The target was a DUF302 domain-containing protein from Acidilobus.

Target sequence: MKKIAAEAREVVKEIRDLGYRCSEPEDVGDCLESYVELDDNVVRLVFLQPRYTDLILVKLTDEVSGCEEAIYSPRGLYVLANNPREAADAIISKAKMLIAKPRSGPS

Starting nanobody, numbered sequentially along the chain: QVQLQESGGGLVQAGGSLRLSCTYSGQSARSYPMGWFRQAPGKERETVATITSDPSFPQYADAVKGRFTISRDNAKDTVYLEMNSLKPEDTAVYYCASTRSINRWESADNWGQGTQVTVSS

Folding the sequences together gives this model.
């Protein structure tokens, strides 16, 4: 968690430098969580520790769930990046895709 | 399930302040996004402010930015709406709600009964 926390803070800094309101990451047990605002929508960022790589792994979702449930949920998008700036750019791009999708009915 | 109870509504003069509270109970309610909504007579219900948990991340409708503050205190299982610089157009029934879907409040899982706020000229 110590390495992922430092990386998450750097990613958030890069997101803020891109001009987006973004919360500090918080440790919720098995992952770190943050929120970013785009066009009056909020996207949840779940920072995950990959087992076999030093890449930055982030799950983007529009639902609140536990860390493990977020990993296995079919909803949302993943970012895998080499550094915090690359991660931030990808997060913003994919967050825009996530909030642009038509809303589905209850399911 | 999450159960919600609003309090703190009343009559206040324009320019005045009021603090609404919403206590929430039920299993794991502390992790759910919470929001304040309002409905004036003859109008549709509208979003006033929302806030996430862990971390808290507030959002506000344009009409209330700079005047209203949403906050939550999970130790007290309470979400607050601090309303300052109140205007007659803020008159409405104010509702507290919770949902697992961060942006889809029209299908929110739980709603309170509402509390009346009346702002006189």

All structures and binding effects described here were model predictions, and experiments might show otherwise.

The binder bearing N103D/R104F was predicted to fall far below the starting design, the first baseline. In CDR3, Asn103 had touched the target's Asn41 and hydrogen-bonded to its Val42 backbone, while Arg104 lay against the like-charged target Arg103. The variant could not be placed reliably, leaving each substitution's role unknown.

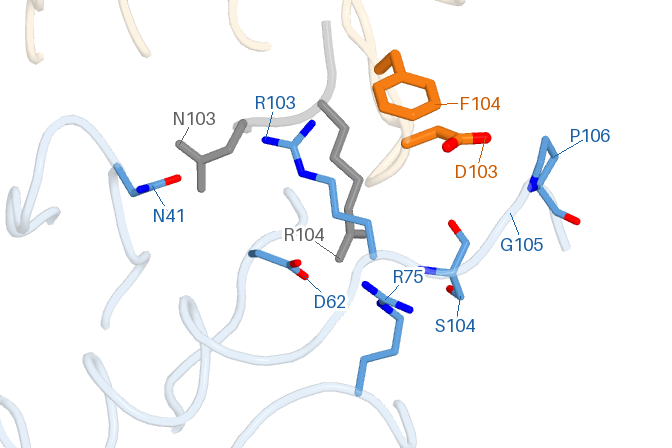
N103D/R104F laid onto the earlier pose near target Asn41, Asp62 and Arg103, with old side chains gray, new ones orange and target residues blue. Dashes in these pictures mark polar contacts in a single prediction; a bond that most other predictions lack is treated as absent in the text.

S31D/I102L was expected to improve binding and became the baseline. Position 31 in CDR1 only grazed the target's Val64, before and after. In CDR3, Leu102 kept isoleucine's contacts with target Tyr35, Val42 and Asp62 through Val64, including a backbone hydrogen bond to Asp62, and also reached Val43 and Arg44. Leucine's different branching may have fitted better, although neither substitution was tested alone.

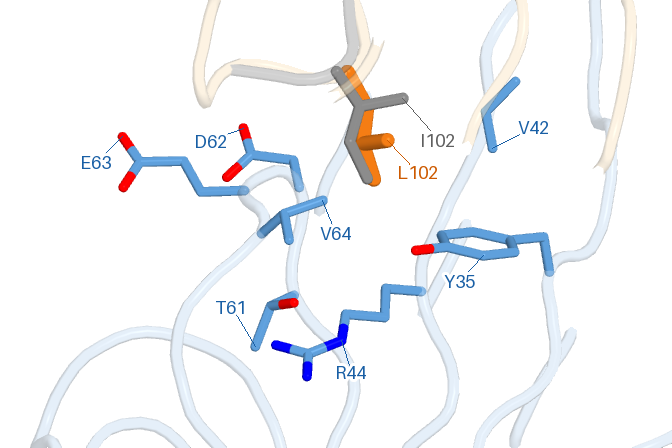
I102L with target Tyr35, Val42, Arg44 and Asp62.

D54H strengthened predicted binding and was carried forward. Asp54 in CDR2 had placed a negative charge near the target's Glu26. Histidine removed that likely repulsion and rested against target Val28, and either effect could have helped.

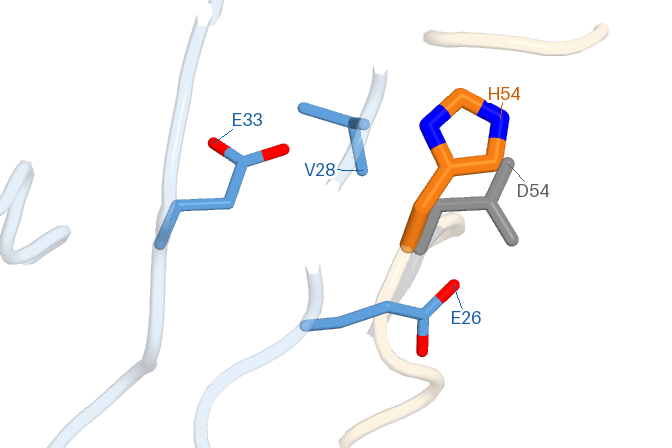
D54H with target Glu26, Val28 and Glu33.

The design bearing F57E badly underperformed the baseline in the predictions. Phe57 in CDR2 had covered a broad target patch: Arg21 through Ser23, Tyr35 through Glu37, and Val42. No dependable pose emerged with glutamate, which probably could not replace the ring's nonpolar surface and might have been repelled by Glu37.

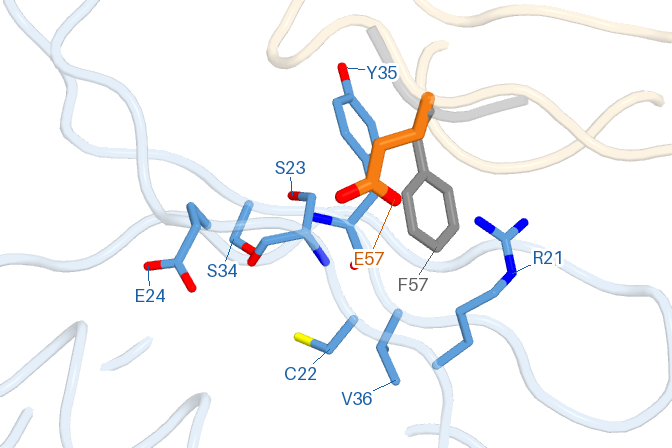
F57E laid onto the earlier pose near target Arg21, Cys22 and Tyr35.

D31R/P55V was expected to weaken binding sharply. Arg31 formed a salt bridge with target Glu33, touched Val64 and hydrogen-bonded to the Ser65 backbone, but approached the positive Arg44. In CDR2, Pro55 had nestled against target Glu26, Glu33 and Tyr35, whereas valine merely brushed Ser23. The binder's His54, Phe57 and Pro58 also lost contacts, suggesting that disruption of CDR2 outweighed arginine's additions.

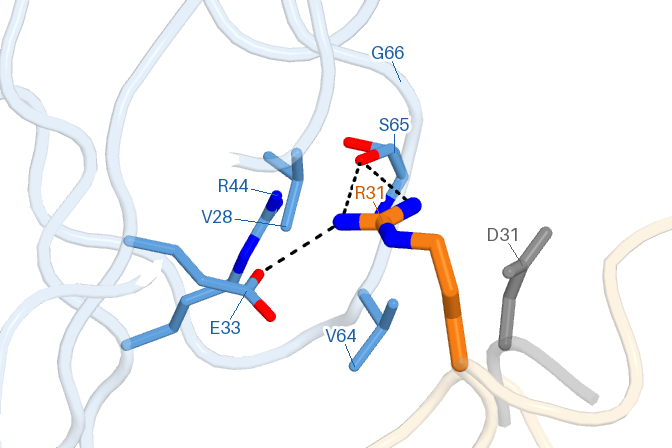
D31R with target Glu33, Arg44, Val64 and Ser65.

P55T/L102M weakened modelled binding. Thr55 retained proline's partners and added a hydrogen bond to target Glu33, while Met102 kept most of leucine's but missed Val43. The binder's His54 also left Val28, and its Arg100 lost a salt bridge to Glu69. The cost could not be assigned to either substitution.

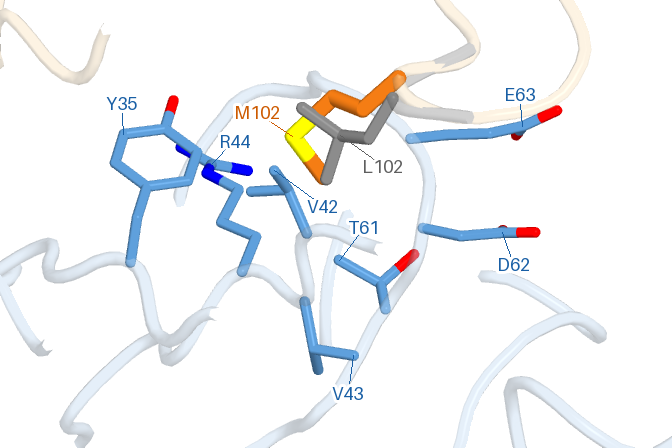
L102M with target Tyr35, Val42, Val43 and Arg44.

The binder bearing Q59W was predicted to perform like the baseline and was not adopted. Gln59 in CDR2 had hydrogen-bonded to target Glu37 and the Asp40 backbone while touching Val42. Tryptophan kept a bond to Glu37 and lay against all these residues, but lost the backbone bond, and the binder's Asn103 lost its packing against Val42. Gains and losses apparently balanced.

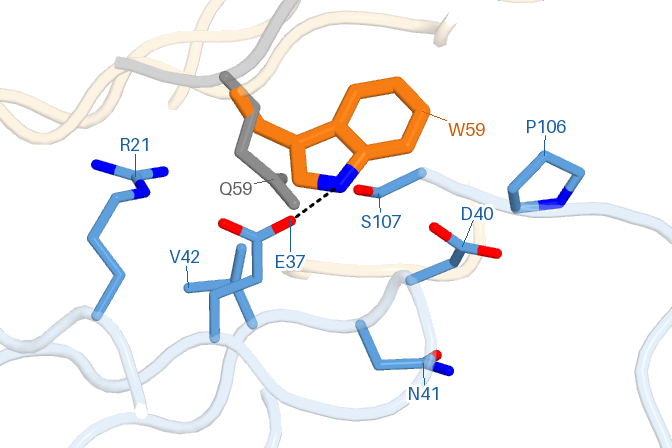
Q59W with target Glu37, Asp40 and Val42.

P55K was expected to impair binding severely. Lysine touched only target Glu26, giving up proline's contacts with Glu33 and Tyr35, and formed no salt bridge despite these acidic surroundings. Proline's compact ring and constrained backbone probably mattered more here than complementary charge.

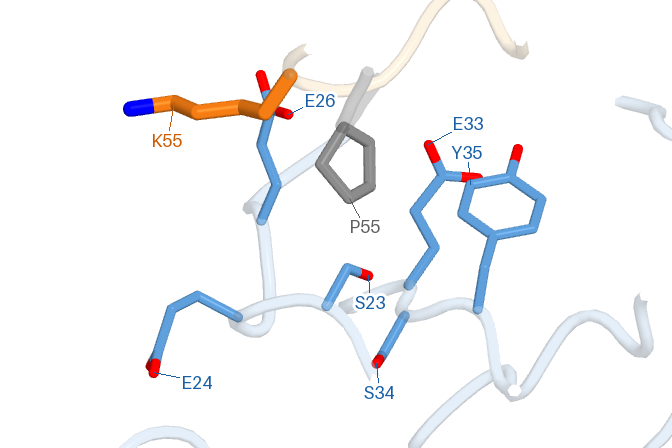
P55K with target Glu26, Glu33 and Tyr35.

F57I greatly weakened computed binding. Isoleucine still met target Tyr35, Glu37 and Val42, but not Arg21 through Ser23 or Val36. The binder's Thr52, His54 and Pro55 also lost contacts, although its Lys65 gained a salt bridge to Asp40. Hydrophobicity alone seemed insufficient without the flat ring's reach.

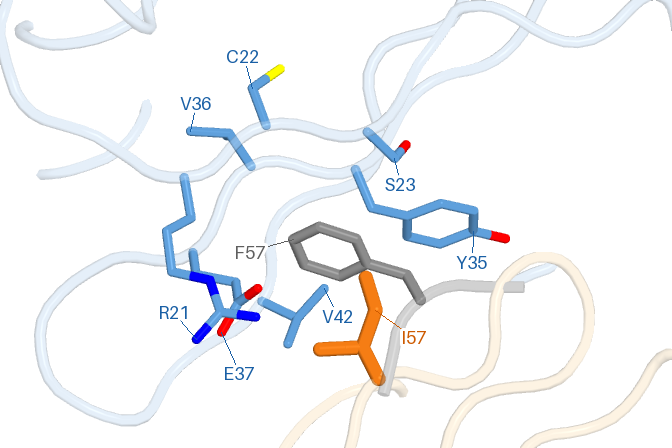
F57I with target Arg21, Ser23, Tyr35 and Val42.

The design bearing F57Y was predicted to fare far worse than the baseline. Tyrosine hydrogen-bonded to target Glu37 but lost Arg21, Cys22 and Val36. The binder's Pro58 lost its backbone hydrogen bond to Arg21, and Leu102 left Val42 and Glu63. Accommodating the hydroxyl may have displaced the ring and its surroundings.

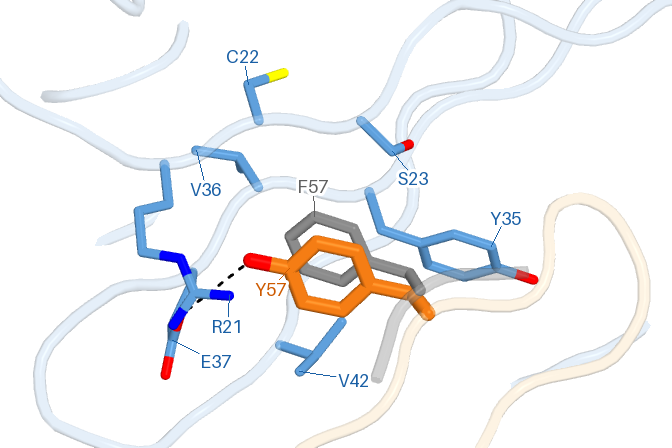
F57Y with target Arg21, Cys22, Val36 and Glu37.

Q59M/S101Y was expected to improve binding and became the baseline. Met59 traded glutamine's hydrogen bonds for packing against target Glu37, Asp40 and Val42. In CDR3, Ser101 had scarcely reached target Asp62 and Glu63, whereas tyrosine lay against Glu63. The binder's Leu102 lost Val64, but the added packing, from either substitution or both, plausibly compensated.

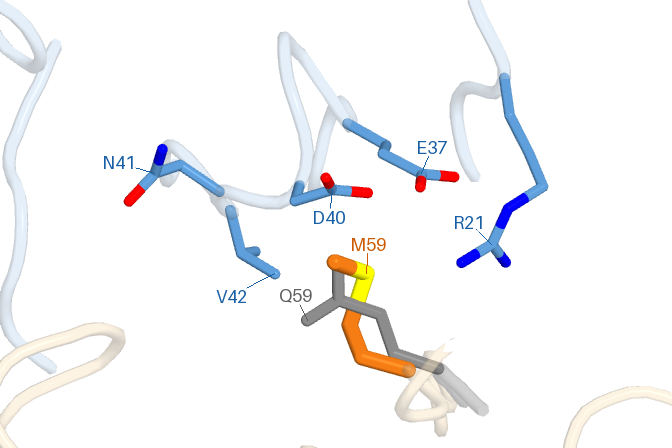
Q59M with target Glu37, Asp40 and Val42.

P33I/P55E reduced predicted binding substantially. Ile33 in CDR1 touched target Val64 as proline had, but Glu55 made no lasting contact, perhaps repelled by target Glu26 and Glu33. The design fared poorly even though the binder's Ser53 gained a hydrogen bond to Glu33 and His54 reached Tyr35.

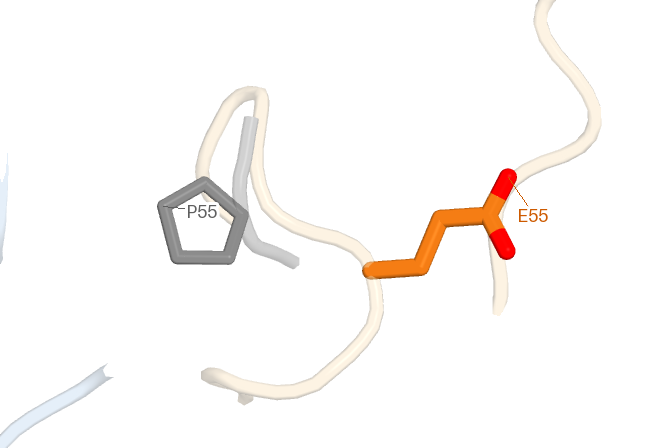
P55E with the old binder laid onto the new pose and no target residue close enough to draw.

The binder bearing P33F trailed the baseline widely in the predictions. Phenylalanine added target Tyr35 and Glu63 to proline's contact with Val64, and the binder's Tyr101 reached Arg75. However, its Arg100 lost a salt bridge to Glu63 and Leu102 left Arg44. The larger side chain may have crowded CDR3.

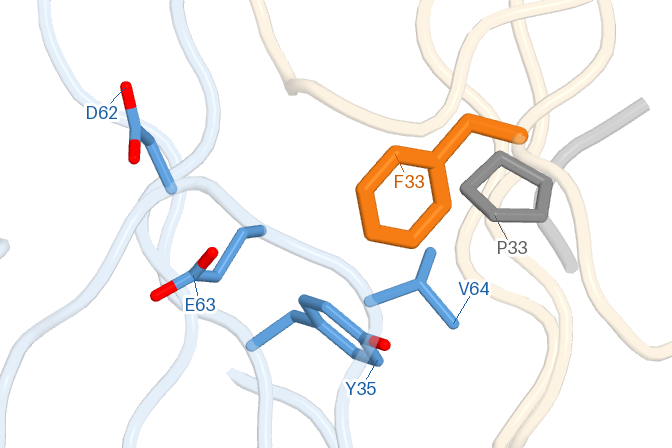
P33F with target Tyr35, Glu63 and Val64.

T52W/P55S was expected to weaken binding greatly. In CDR2, Trp52 kept threonine's contact with target Tyr35 and added Val42, but Ser55 abandoned proline's partners and only skimmed Ser23. The binder's Phe57 also lost Val36. This resembled earlier losses at position 55, although tryptophan's bulk could have contributed.

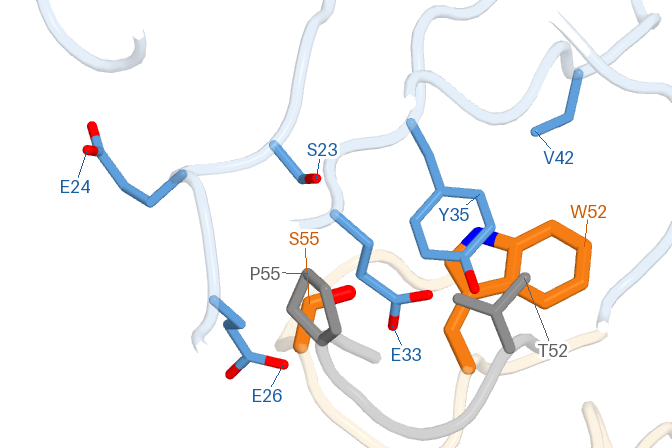
T52W/P55S with target Ser23, Glu33, Tyr35 and Val42.

F57Y/Y101K sharply lowered modelled binding. Tyr57 again bonded to target Glu37 while losing much of phenylalanine's patch, and Pro58's backbone bond to target Arg21 again disappeared. Lys101 gave up tyrosine's packing and hardly met target Asp62 or Glu63. Since F57Y had been costly alone, lysine's effect remained uncertain.

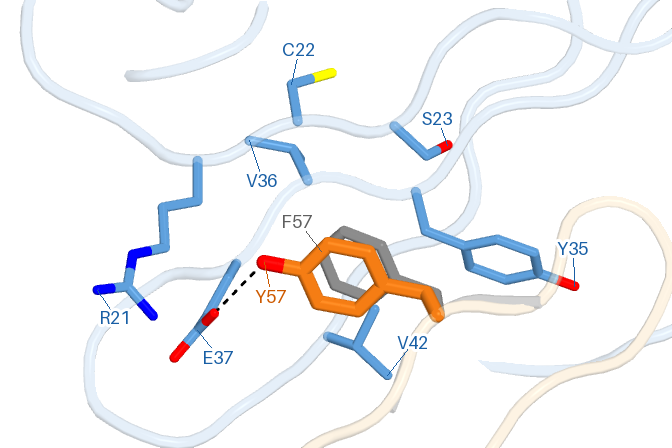
F57Y with target Arg21, Tyr35 and Glu37.

The design bearing N103P was predicted to perform far below the baseline. Proline touched target Asn41 and Arg103 but lost asparagine's hydrogen bond to the Val42 backbone, while the binder's Leu102 exchanged Arg44 for Val64. Proline cannot donate a hydrogen bond, nor could the side chain of the aspartate tried earlier, which suggested a need for a donor here.

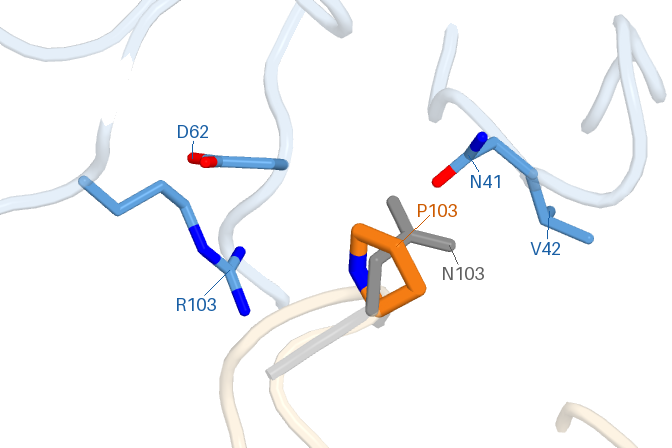
N103P with target Asn41, Val42 and Arg103.

H54D/M59Q was expected to weaken binding. Restoring Asp54 removed the contact with target Val28 and returned a negative charge beside Glu26. Gln59 regained its hydrogen bond to Glu37 but no longer met Asp40. The result agreed with the earlier gain from D54H, without isolating methionine's contribution.

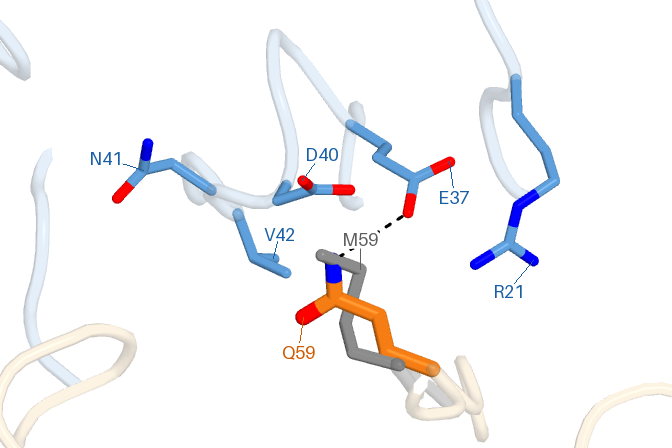
M59Q with target Glu37, Asp40 and Val42.

The best design overall carried S31D/D54H/Q59M/S101Y/I102L. It was predicted to bind far better than the starting nanobody, with a confidently modelled interface.

Final sequence: QVQLQESGGGLVQAGGSLRLSCTYSGQSARDYPMGWFRQAPGKERETVATITSHPSFPMYADAVKGRFTISRDNAKDTVYLEMNSLKPEDTAVYYCASTRYLNRWESADNWGQGTQVTVSS

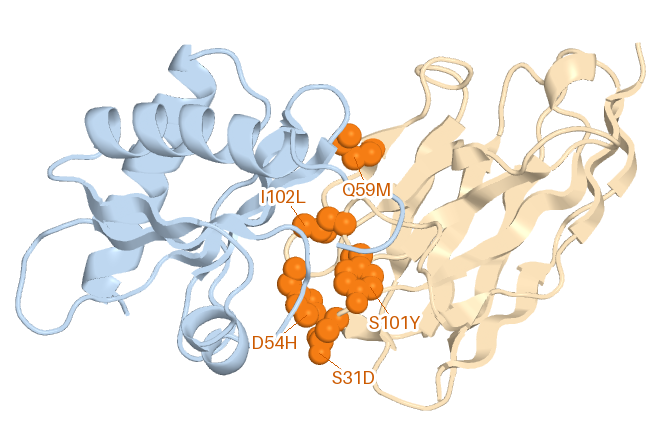
The final complex, with the target pale blue, the binder pale orange and side chains that differ from the start as orange spheres.

The predictions favored a binder that gripped the target around Tyr35 and Val42 with both CDR2 and CDR3. CDR2 needed the unmodified aromatic ring of Phe57, supported by Pro58's backbone bond to target Arg21, and compact Pro55 against target Glu26, Glu33 and Tyr35. Histidine was preferred to aspartate at binder position 54. Position 59 tolerated varied side chains, with methionine in the best design.

In CDR3, the favored arrangement had Leu102 spanning target Tyr35, Val42 through Arg44, Asp62 and Glu63, with Asn103 bonding to the Val42 backbone and Tyr101 resting on Glu63. Salt bridges ran from the binder's Arg100 to Glu63 and Glu69, and from its Arg104 to Asp62. The evidence for Met59, Tyr101 and Leu102 came only from paired substitutions.

The predictions argued against replacing Pro55, Phe57 or Asn103, adding bulk at binder position 33, or placing acidic side chains near target Glu26. A new hydrogen bond or salt bridge rarely appeared to repay the loss of a close existing fit.